# A Lecture on Binding NAD(P)H-Dependent Oxidoreductase Subunit E

Our target is subunit E of an NAD(P)H-dependent oxidoreductase from Pseudomonadota, or possibly one domain of it. Our binder is a small helical protein of 93 residues. Here are the two chains.

Target: VQPFEHPGLGRKRAKATPKGRQVETSALREIEALIGDRPRRRDLLIEHLHLIQDHYHQIAAAHLAALADLMNLSFAEVFETASFYAH

Starting binder: SREARKLLRHLKFMKRFFENELKRAKKMKSSDRKIEMRYNKKFLKVIDKDLKEVRKVIKNLDDPKADRKARKIHKRVRKSTRKLFREFDKALQ

This is the structural model for those sequences.
């Protein structure tokens, strides 16, 4: 499912985190550096999650929130993919 | 069962994630603290029930229906997780 691309869902920005939590600046910098120039397309989500897992040996909540923000995806979507497809 | 072990790893990841989120919520100073604690606890309760079911599937080593049972549990986990995230997001509005 691709919430961004659903017809009739005119959303300005996917919610990257539950309300009341900021995406940590250090996590954003870490994930930006890790992804580098790789495209931020949704079809590469699993690849990006594997990069995080391979580098950090875990997938922390702060990194999931940062990745969701950078890819403009909802936290729920990124979380679901991480829990099923990445270590 | 291959499917059951995959689901067990998934549920363990979820449990660790929401345990950490509950710890964060307990330290919150904002008015959302109660809502964050409430929903992280709801996730943990559902996960614990699903863990018990998956562990039963894994313990029945010779069950020819183990993968089907695991896939049924997995489908339920996906539904409940999505529902709880939607409710959580709405409550934080």
């Amino acid at each position: 499912v691709q919430p961004f691309e659903h017809p009739g869902l005119g959303r300005k920005r996917a919610k990257a985190t539950p309300k009341g939590r900021q995406v940590e600046t250090s996590a954003l910098r870490e994930i930006e550096a890790l992804i580098g120039d790789r495209p931020r397309r949704r079809d590469l989500l699993i690849e990006h999650l594997h990069l995080i897992q391979d580098h950090y040996h875990q997938i922390a909540a702060a990194h999931l929130a940062a990745l969701a923000d950078l890819m403009n995806l909802s936290f729920a979507e990124v979380f679901e993919t991480a829990s099923f497809y990445a270590h | 069962s291959r499917e059951a072990r995959k689901l067990l790893r998934h549920l363990k990841f979820m449990k660790r994630f929401f345990e950490n989120e509950l710890k964060r919520a307990k330290k919150m100073k904002s008015s959302d603290r109660k809502i964050e604690m409430r929903y992280n606890k709801k996730f943990l309760k559902v996960i614990d029930k699903d863990l018990k079911e998956v562990r039963k599937v894994i313990k029945n080593l010779d069950d020819p229906k183990a993968d089907r049972k695991a896939r049924k549990i997995h489908k339920r986990v996906r539904k409940s997780t999505r529902k709880l995230f939607r409710e959580f997001d709405k409550a934080l509005q």

Where do they meet? On the target, much of the surface is a helix carrying F75, A76, F79, E80, A82, S83 and F84. Beside it lie A61 and L64, and at one edge is a loop with two positive residues, K19 and R21. So the site is largely greasy, with polar spots and charge at its margins.

The binder covers it with two helices. From helix 1, F13, M14, F17 and F18 reach the target's F79 and its neighbors, H10 hydrogen-bonds to S83, and E21 pairs with the target's R21. From helix 3, F85 lies over F75, A76 and F79, while R82 forms a salt bridge with E80.

The structures and the outcomes are all computed: a model predicts each complex, and each effect comes from comparing how favorably it rates the interfaces. Nothing here was measured. Each trial is compared with the incumbent, the best design so far.

## H10→F

Predict the consequence of H10→F for target engagement. The binder's H10, on helix 1, hydrogen-bonds to S83 of the target, both to its backbone and to the residue's side chain, and rests against F84.

Probably weaker engagement, and the incumbent stays. The model finds no placement for F10 that it trusts, so there are no new contacts to read. One plausible reason is that phenylalanine is bulkier and cannot make the histidine's hydrogen bonds.

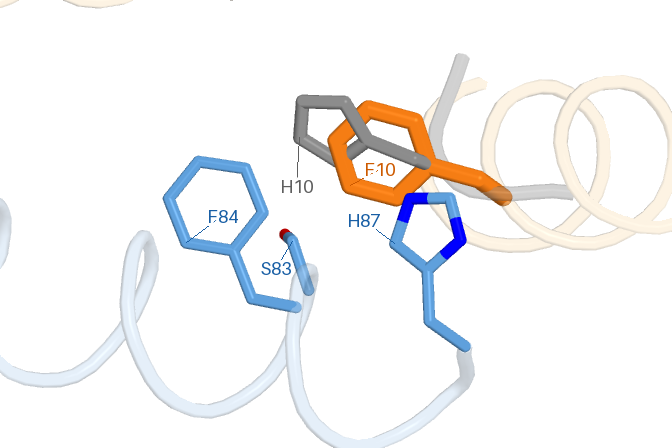
H10→F on the binder, old side chain in gray and new in orange, with the target's S83, F84 and H87 in blue. These views use one predicted model apiece and draw its polar contacts as dashes; the description keeps to bonds found in a majority of the models.

## F85→R/L92→F

Had the designers chosen F85→R/L92→F, would the binder have held onto the target more firmly? Both residues are on helix 3. F85 lies against the target's F75, A76 and F79; L92 only grazes K19.

No, less firmly, by the model's estimate. The incumbent is kept. Neither new side chain settles into a reliable position. A charged arginine is probably a poor substitute for an aromatic ring in so greasy a spot, but the two edits came together and their shares can't be separated.

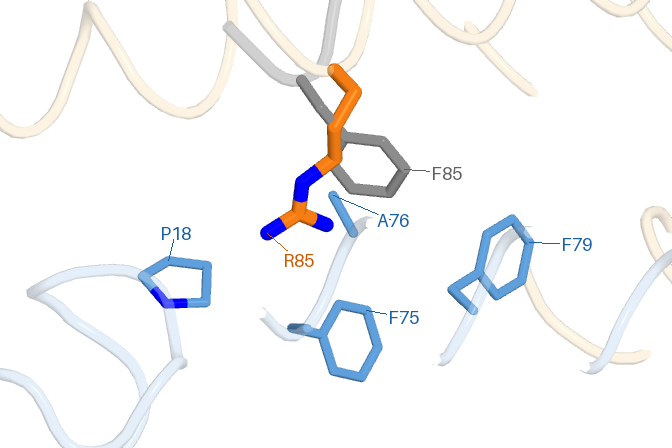
F85→R on the binder, with the target's P18, F75, A76 and F79.

## K69→E/F88→H

Is the K69→E/F88→H variant a stronger binder? Both positions are on the binder's helix 3, and neither has a lasting contact with the target.

Yes, much stronger, the model predicts, and this variant becomes the incumbent. The pose shifts. H88 now hydrogen-bonds to the target's R21, E69 still touches nothing, and the binder's F17 gains I59 and A60. The binder's R24 also moves away from the target's R21, a pairing of like charges. Histidine offers polar chemistry that phenylalanine lacks, which may help beside R21, though no trial tests either edit alone.

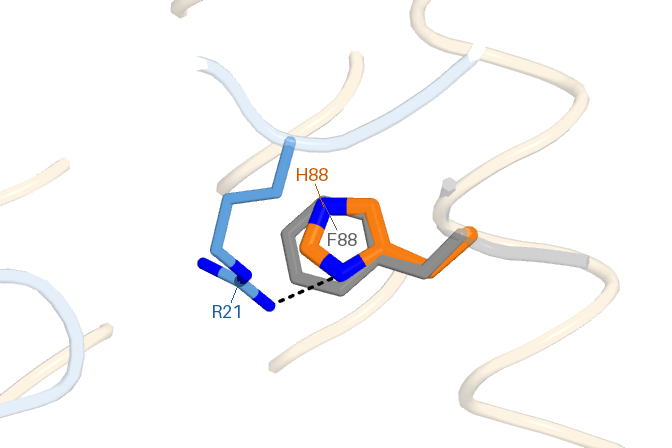
F88→H, with the old binder laid onto the new pose and the target's R21 drawn.

## F13→D/M14→Y

Should I expect F13→D/M14→Y to boost binding? These are neighbors on the binder's helix 1. F13 sits against the target's I59, A82 and S83, and M14 against F79.

No, expect a steep decline; the incumbent stands. The predicted pose is a different one. D13 lies by A60 and its side chain hydrogen-bonds to the backbone of A61, while Y14 touches A61 and F79. Aspartate's charge probably suits this mostly nonpolar surface badly, but the pair doesn't show which edit costs more.

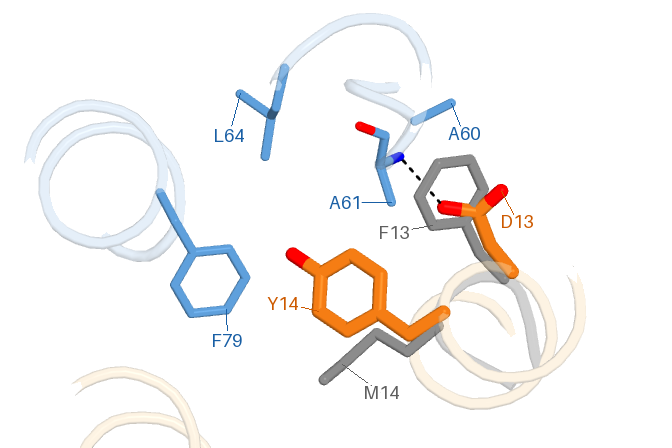
F13→D/M14→Y, with the old binder laid onto the new pose and the target's A60, A61, L64 and F79 drawn.

## M14→Q

Is the M14→Q variant worse at binding the target than the incumbent? M14 on the binder rests against the target's F79.

No, it is predicted to be better, and it becomes the incumbent. Q14 keeps the contact with F79, so the local picture hardly explains the gain. The changes lie around it, after a shift in pose: H10's backbone now hydrogen-bonds to the target's S83, the binder's R82 reaches A76, and D89 forms a salt bridge with the target's R21, while H88 loses its bond to that arginine. The polar glutamine may simply suit this edge of the site better than methionine.

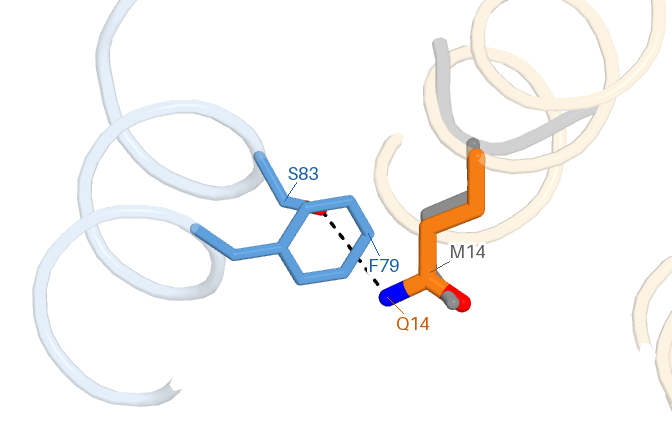
M14→Q on the binder, with the target's F79 and S83.

## L92→V

What would you predict for target engagement from L92→V? L92, near the end of the binder's helix 3, has only a marginal contact with the target's Q22.

Probably no change in engagement, so the incumbent stays. V92 grazes Q22 just as before, although D89 loses its salt bridge with the target's R21. Leucine and valine are both nonpolar and differ little in size, which fits a quiet result at the rim.

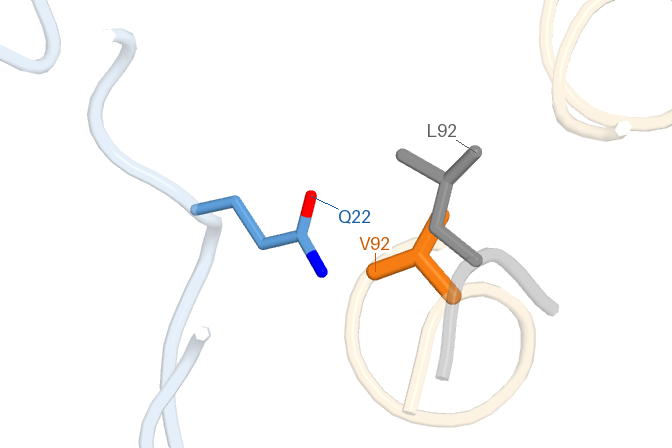
L92→V on the binder, with the target's Q22.

## F85→Y/D89→V

Had the designers chosen F85→Y/D89→V, would the grip have been firmer? On the binder's helix 3, F85 covers the target's F75, A76 and F79, and D89 forms a salt bridge with R21.

No, far less firm, according to the prediction. The incumbent is unchanged. Y85 moves toward the target's G20 and R21, hydrogen-bonding to R21's backbone, and keeps only F75 of its old partners. V89 still touches G20 and R21, but valine has no charge to offer an arginine. That loss may contribute; the trial can't divide the blame.

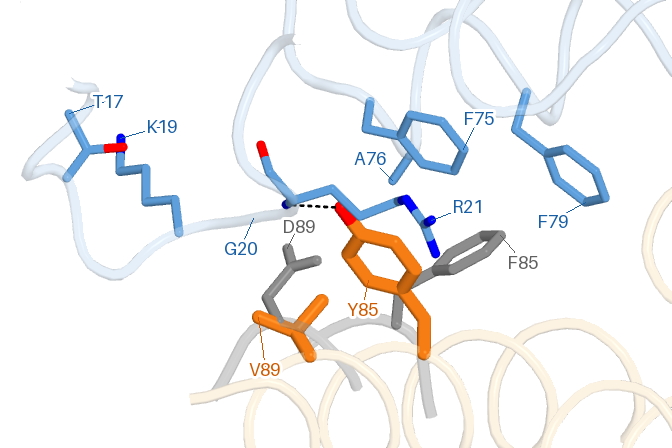
F85→Y/D89→V on the binder, with the target's T17, K19, G20, R21, F75, A76 and F79.

## L92→S

Is the L92→S variant a stronger binder? We are back at the rim, where the binder's L92 just reaches the target's Q22.

No, it's predicted to be a much weaker binder, and the incumbent remains. S92 has no lasting contact. Elsewhere the binder's R24 loses Q58 and A60, and R82 loses A76, while H88 regains its bond to the target's R21. Serine is smaller and more polar than leucine, but so slight a contact doesn't explain so large a drop.

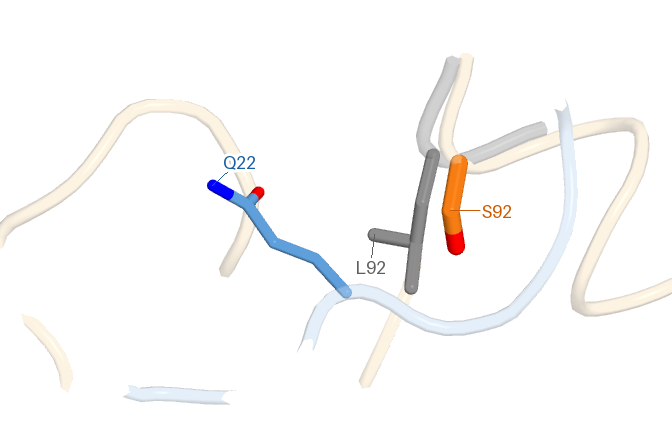
L92→S on the binder, with the target's Q22.

## F13→Y

Should I expect F13→Y to boost binding? In the incumbent, F13 of the binder lies against the target's A82 and S83.

No, expect a large decline; the incumbent holds. Y13 keeps S83 but loses A82. The pose shifts, the binder's F17 comes away from I59 and A60, and H10's backbone bond to S83 disappears. Tyrosine is phenylalanine plus a hydroxyl, so that added polar group is probably unwelcome here.

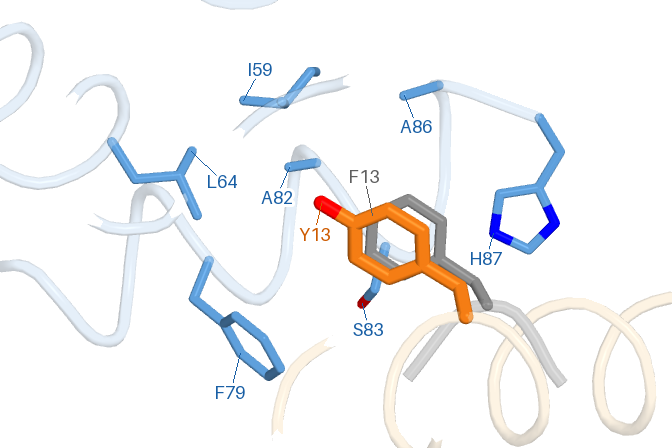
F13→Y on the binder, with the target's I59, L64, F79, A82, S83, A86 and H87.

## I47→V

Is the I47→V variant worse at binding the target than the incumbent? I47 is on the binder's helix 2, away from the target.

No, the two are predicted to be equivalent, and the incumbent stays. V47 touches nothing on the target either. A small change between two nonpolar side chains, away from the interface, would be expected to matter little.

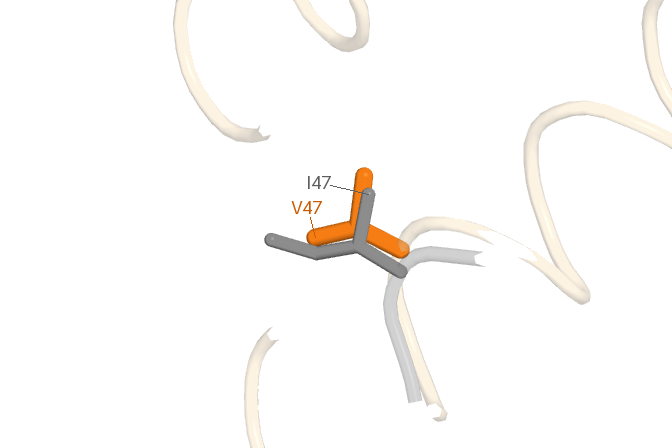
I47→V on the binder, where no target residue is close enough to draw.

## H10→A

Predict the consequence of H10→A for target engagement. In the incumbent, the binder's H10 hydrogen-bonds to the target's S83 through both its backbone and its side chain, and it leans on F84.

Probably stronger engagement, and this variant becomes the incumbent. A10 gives up those hydrogen bonds but rests against both S83 and F84. Nearby, the binder's F13 gains H87 and Q14 gains S83; farther off, D89 loses its salt bridge with the target's R21. Alanine's small size may let its neighbors settle closer, which would also fit the poor showing of bulky phenylalanine here.

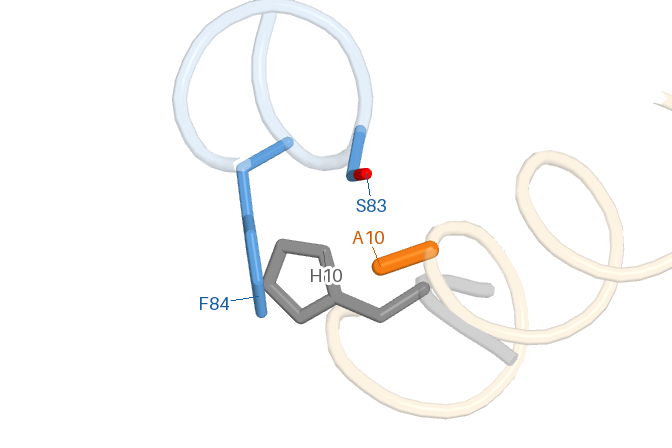
H10→A on the binder, with the target's S83 and F84.

## H74→R

Had the designers chosen H74→R, would the binder have held on more firmly? H74, on the binder's helix 3, rests against the target's F84.

No, about as firmly as before, by prediction. The incumbent stays. R74 keeps F84 and adds a hydrogen bond to the target's Y85. Why that bond brings no predicted gain, the contacts don't say.

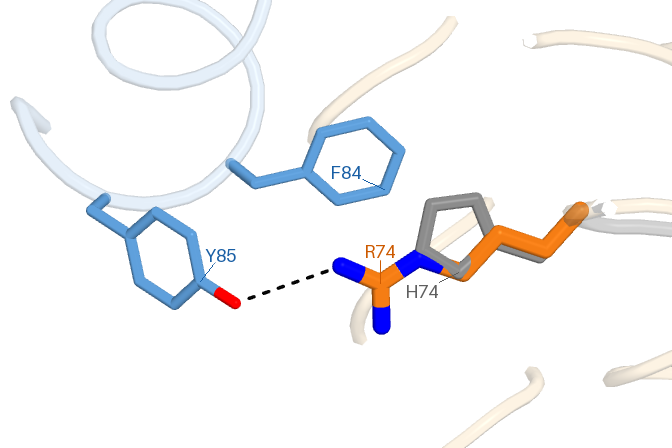
H74→R on the binder, with the target's F84 and Y85.

## K65→E

Is the K65→E variant a stronger binder? K65 is on the binder's helix 3 and has no lasting contact with the target.

No, it is predicted to bind about as well, so the incumbent is kept. E65 makes no contact either, and the one loss is F85's touch on the target's A76. Reversing a charge this far from the target probably has little to act on.

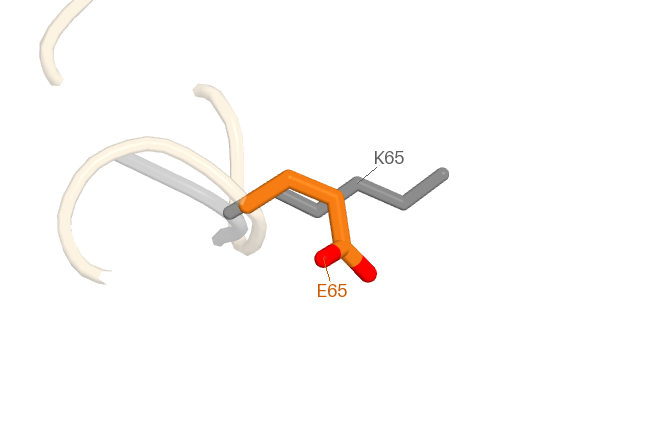
K65→E on the binder, where no target residue is close enough to draw.

## P64→K

Should I expect P64→K to boost binding? P64 is in a loop of the binder, clear of the target.

No, expect no change, and no new incumbent. K64 also stays clear. D89 regains its salt bridge with the target's R21, yet the predicted outcome doesn't move, so that bridge alone is no guarantee of a gain.

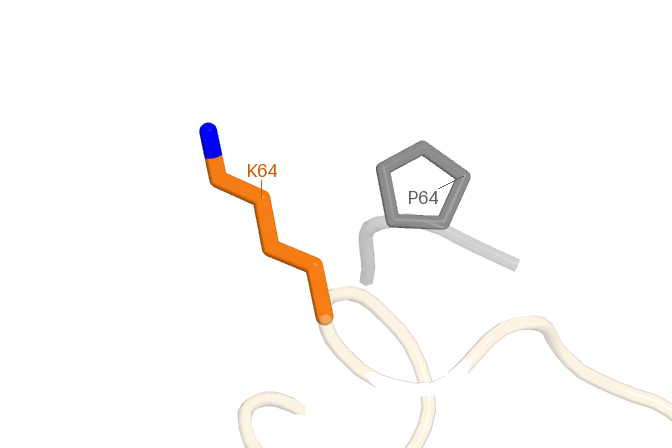
P64→K, with the old binder laid onto the new pose and no target residue close enough to draw.

## E21→R

Is the E21→R variant worse at binding the target than the incumbent? The binder's E21, on helix 1, touches the target's A61 and its side chain hydrogen-bonds to that residue's backbone.

Yes, much worse, the model predicts, and the incumbent stands. The new arginine only brushes A61. As the pose shifts, the binder's F17 loses I59 and A60, and R24 loses Q58, while D89 regains its bridge to the target's R21. The edit puts positive charge where there was negative, on a side of the site that already has a positive loop, which may be part of the cost.

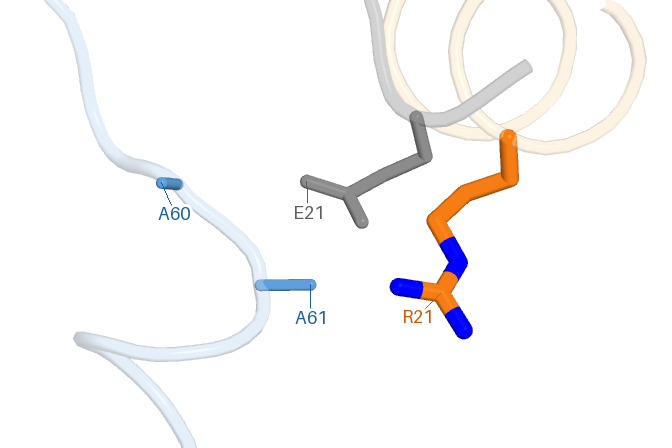
E21→R on the binder, with the target's A60 and A61.

## F18→H

What would F18→H do for target engagement? F18, on the binder's helix 1, lies against the target's F79.

Probably weaken it, so the incumbent stays. H18 has only a glancing contact with F79. The binder's F17 loses I59 and A60, and E21 loses its bond to A61's backbone, though L92 picks up G20. Histidine is more polar than phenylalanine and probably a poorer partner for an aromatic residue here.

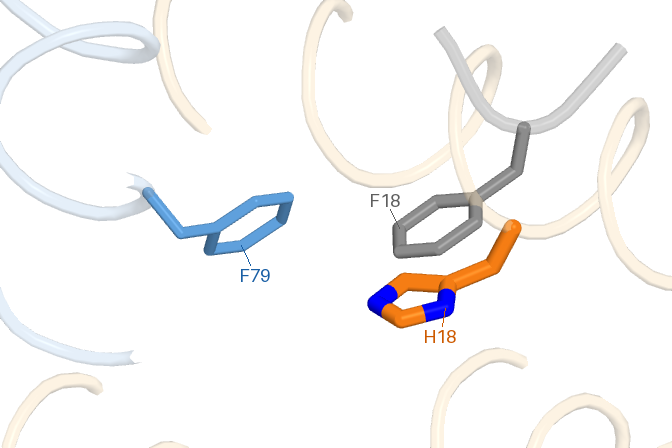
F18→H on the binder, with the target's F79.

## F13→V/D89→E

Had the designers chosen F13→V/D89→E, would the binder have gripped harder? F13 now meets the target's I59, A82, S83 and H87, and D89, on helix 3, rests against K19.

No, far less firmly, by the model's reckoning, and the incumbent is retained. V13 keeps only S83, and E89 makes faint contact with G20, R21 and F75. The pose shifts, F17 again loses I59 and A60, and E21 loses A61's backbone. Valine is much smaller than phenylalanine and probably can't cover the same surface, but the second edit leaves its share uncertain.

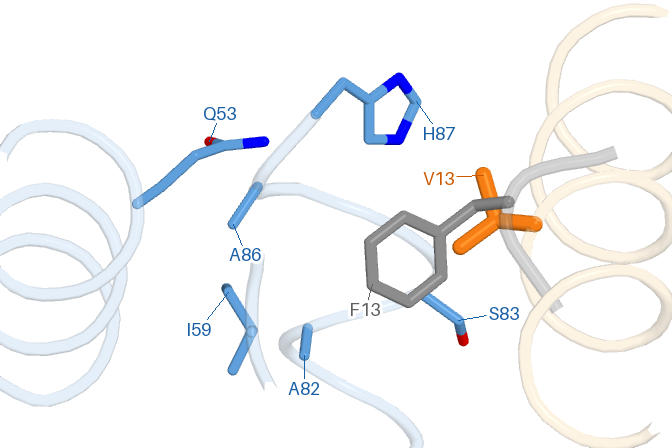
F13→V on the binder, with the target's Q53, I59, A82, S83, A86 and H87.

## Q14→L

Is the Q14→L variant a stronger binder? Q14 touches the target's F79 and S83, and hydrogen-bonds to S83.

No, it's predicted to be a much weaker one; the incumbent remains. L14 still touches F79 and S83, but the hydrogen bond is gone, since leucine has no polar group to make it. That loss is the likeliest local reason. The binder's A10 also loses S83, R24 loses Q58 and R82 loses A76, while V77 and R78 gain F84.

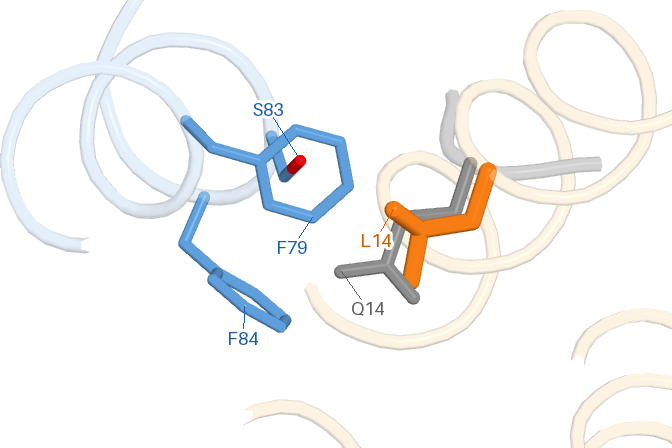
Q14→L on the binder, with the target's F79, S83 and F84.

## Q14→F/Q93→S

Should I expect Q14→F/Q93→S to boost binding? Q14 has the contacts just described, and Q93, in the loop at the binder's end, grazes the target's K19 and G20.

No, expect a large decline, with the incumbent unchanged. F14 still meets F79 and S83, but without the hydrogen bond, and S93 touches nothing. F17 trades I59 and A60 for F75, and E21 trades A61's backbone for a salt bridge with the target's R21. As with leucine, the missing polar group at 14 is a likely factor, though Q93→S may share the cost.

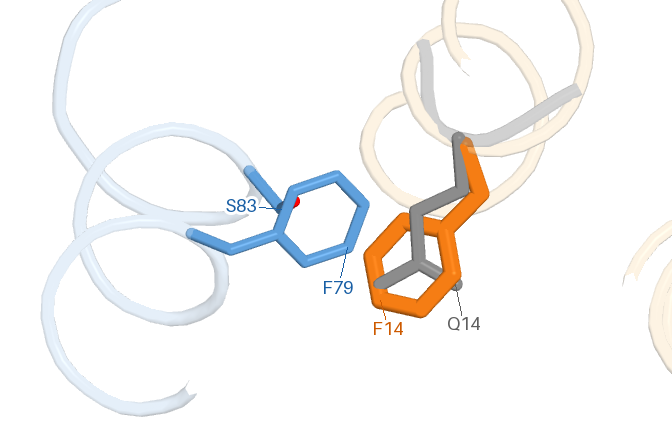
Q14→F, with the old binder laid onto the new pose and the target's F79 and S83 drawn.

## The design that remains

The last incumbent is the overall best. It carries H10→A, M14→Q, K69→E and F88→H, and it is predicted to bind far better than the starting design.

Final binder: SREARKLLRALKFQKRFFENELKRAKKMKSSDRKIEMRYNKKFLKVIDKDLKEVRKVIKNLDDPKADREARKIHKRVRKSTRKLFREHDKALQ

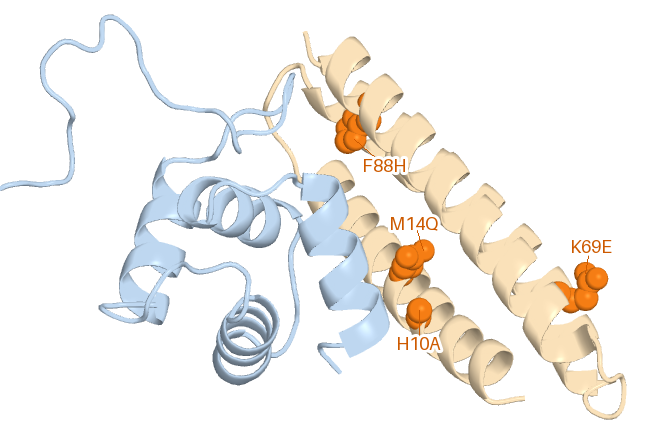
The whole final complex, target in pale blue and binder in pale orange, with the side chains that differ from the start as orange spheres.

## What does this target want from a binder?

It wants aromatic rings over its greasy center. The predictions favor phenylalanine at binder position 13: tyrosine alone costs a great deal, and aspartate and valine fare as badly, though each came with a second edit. They favor phenylalanine at 18 over histidine. At 85, both replacements tried, arginine and tyrosine, came in pairs that lost, so keeping the phenylalanine is the cautious choice. F17 was never edited, but its contacts with the target's I59 and A60 vanish in several of the losing trials, so it deserves protection.

Near the target's S83, it wants something small at binder position 10, where alanine is favored over histidine and phenylalanine is not. It wants something polar at 14, where glutamine is favored over methionine and leucine. Phenylalanine and tyrosine also fell short at 14, but only alongside other edits.

Toward A61 and the positive loop, the predictions favor keeping the acid at 21 and avoiding arginine there. Histidine at 88 can reach the target's R21, but its benefit is not separated from that of K69→E. D89 can pair with the same arginine, yet that salt bridge comes and goes without tracking the outcome.

At the rim, position 92 tolerates valine but not serine, for reasons the contacts leave unclear. Edits at 47, 64, 65 and 74 changed little, so the predictions give no reason to look there first.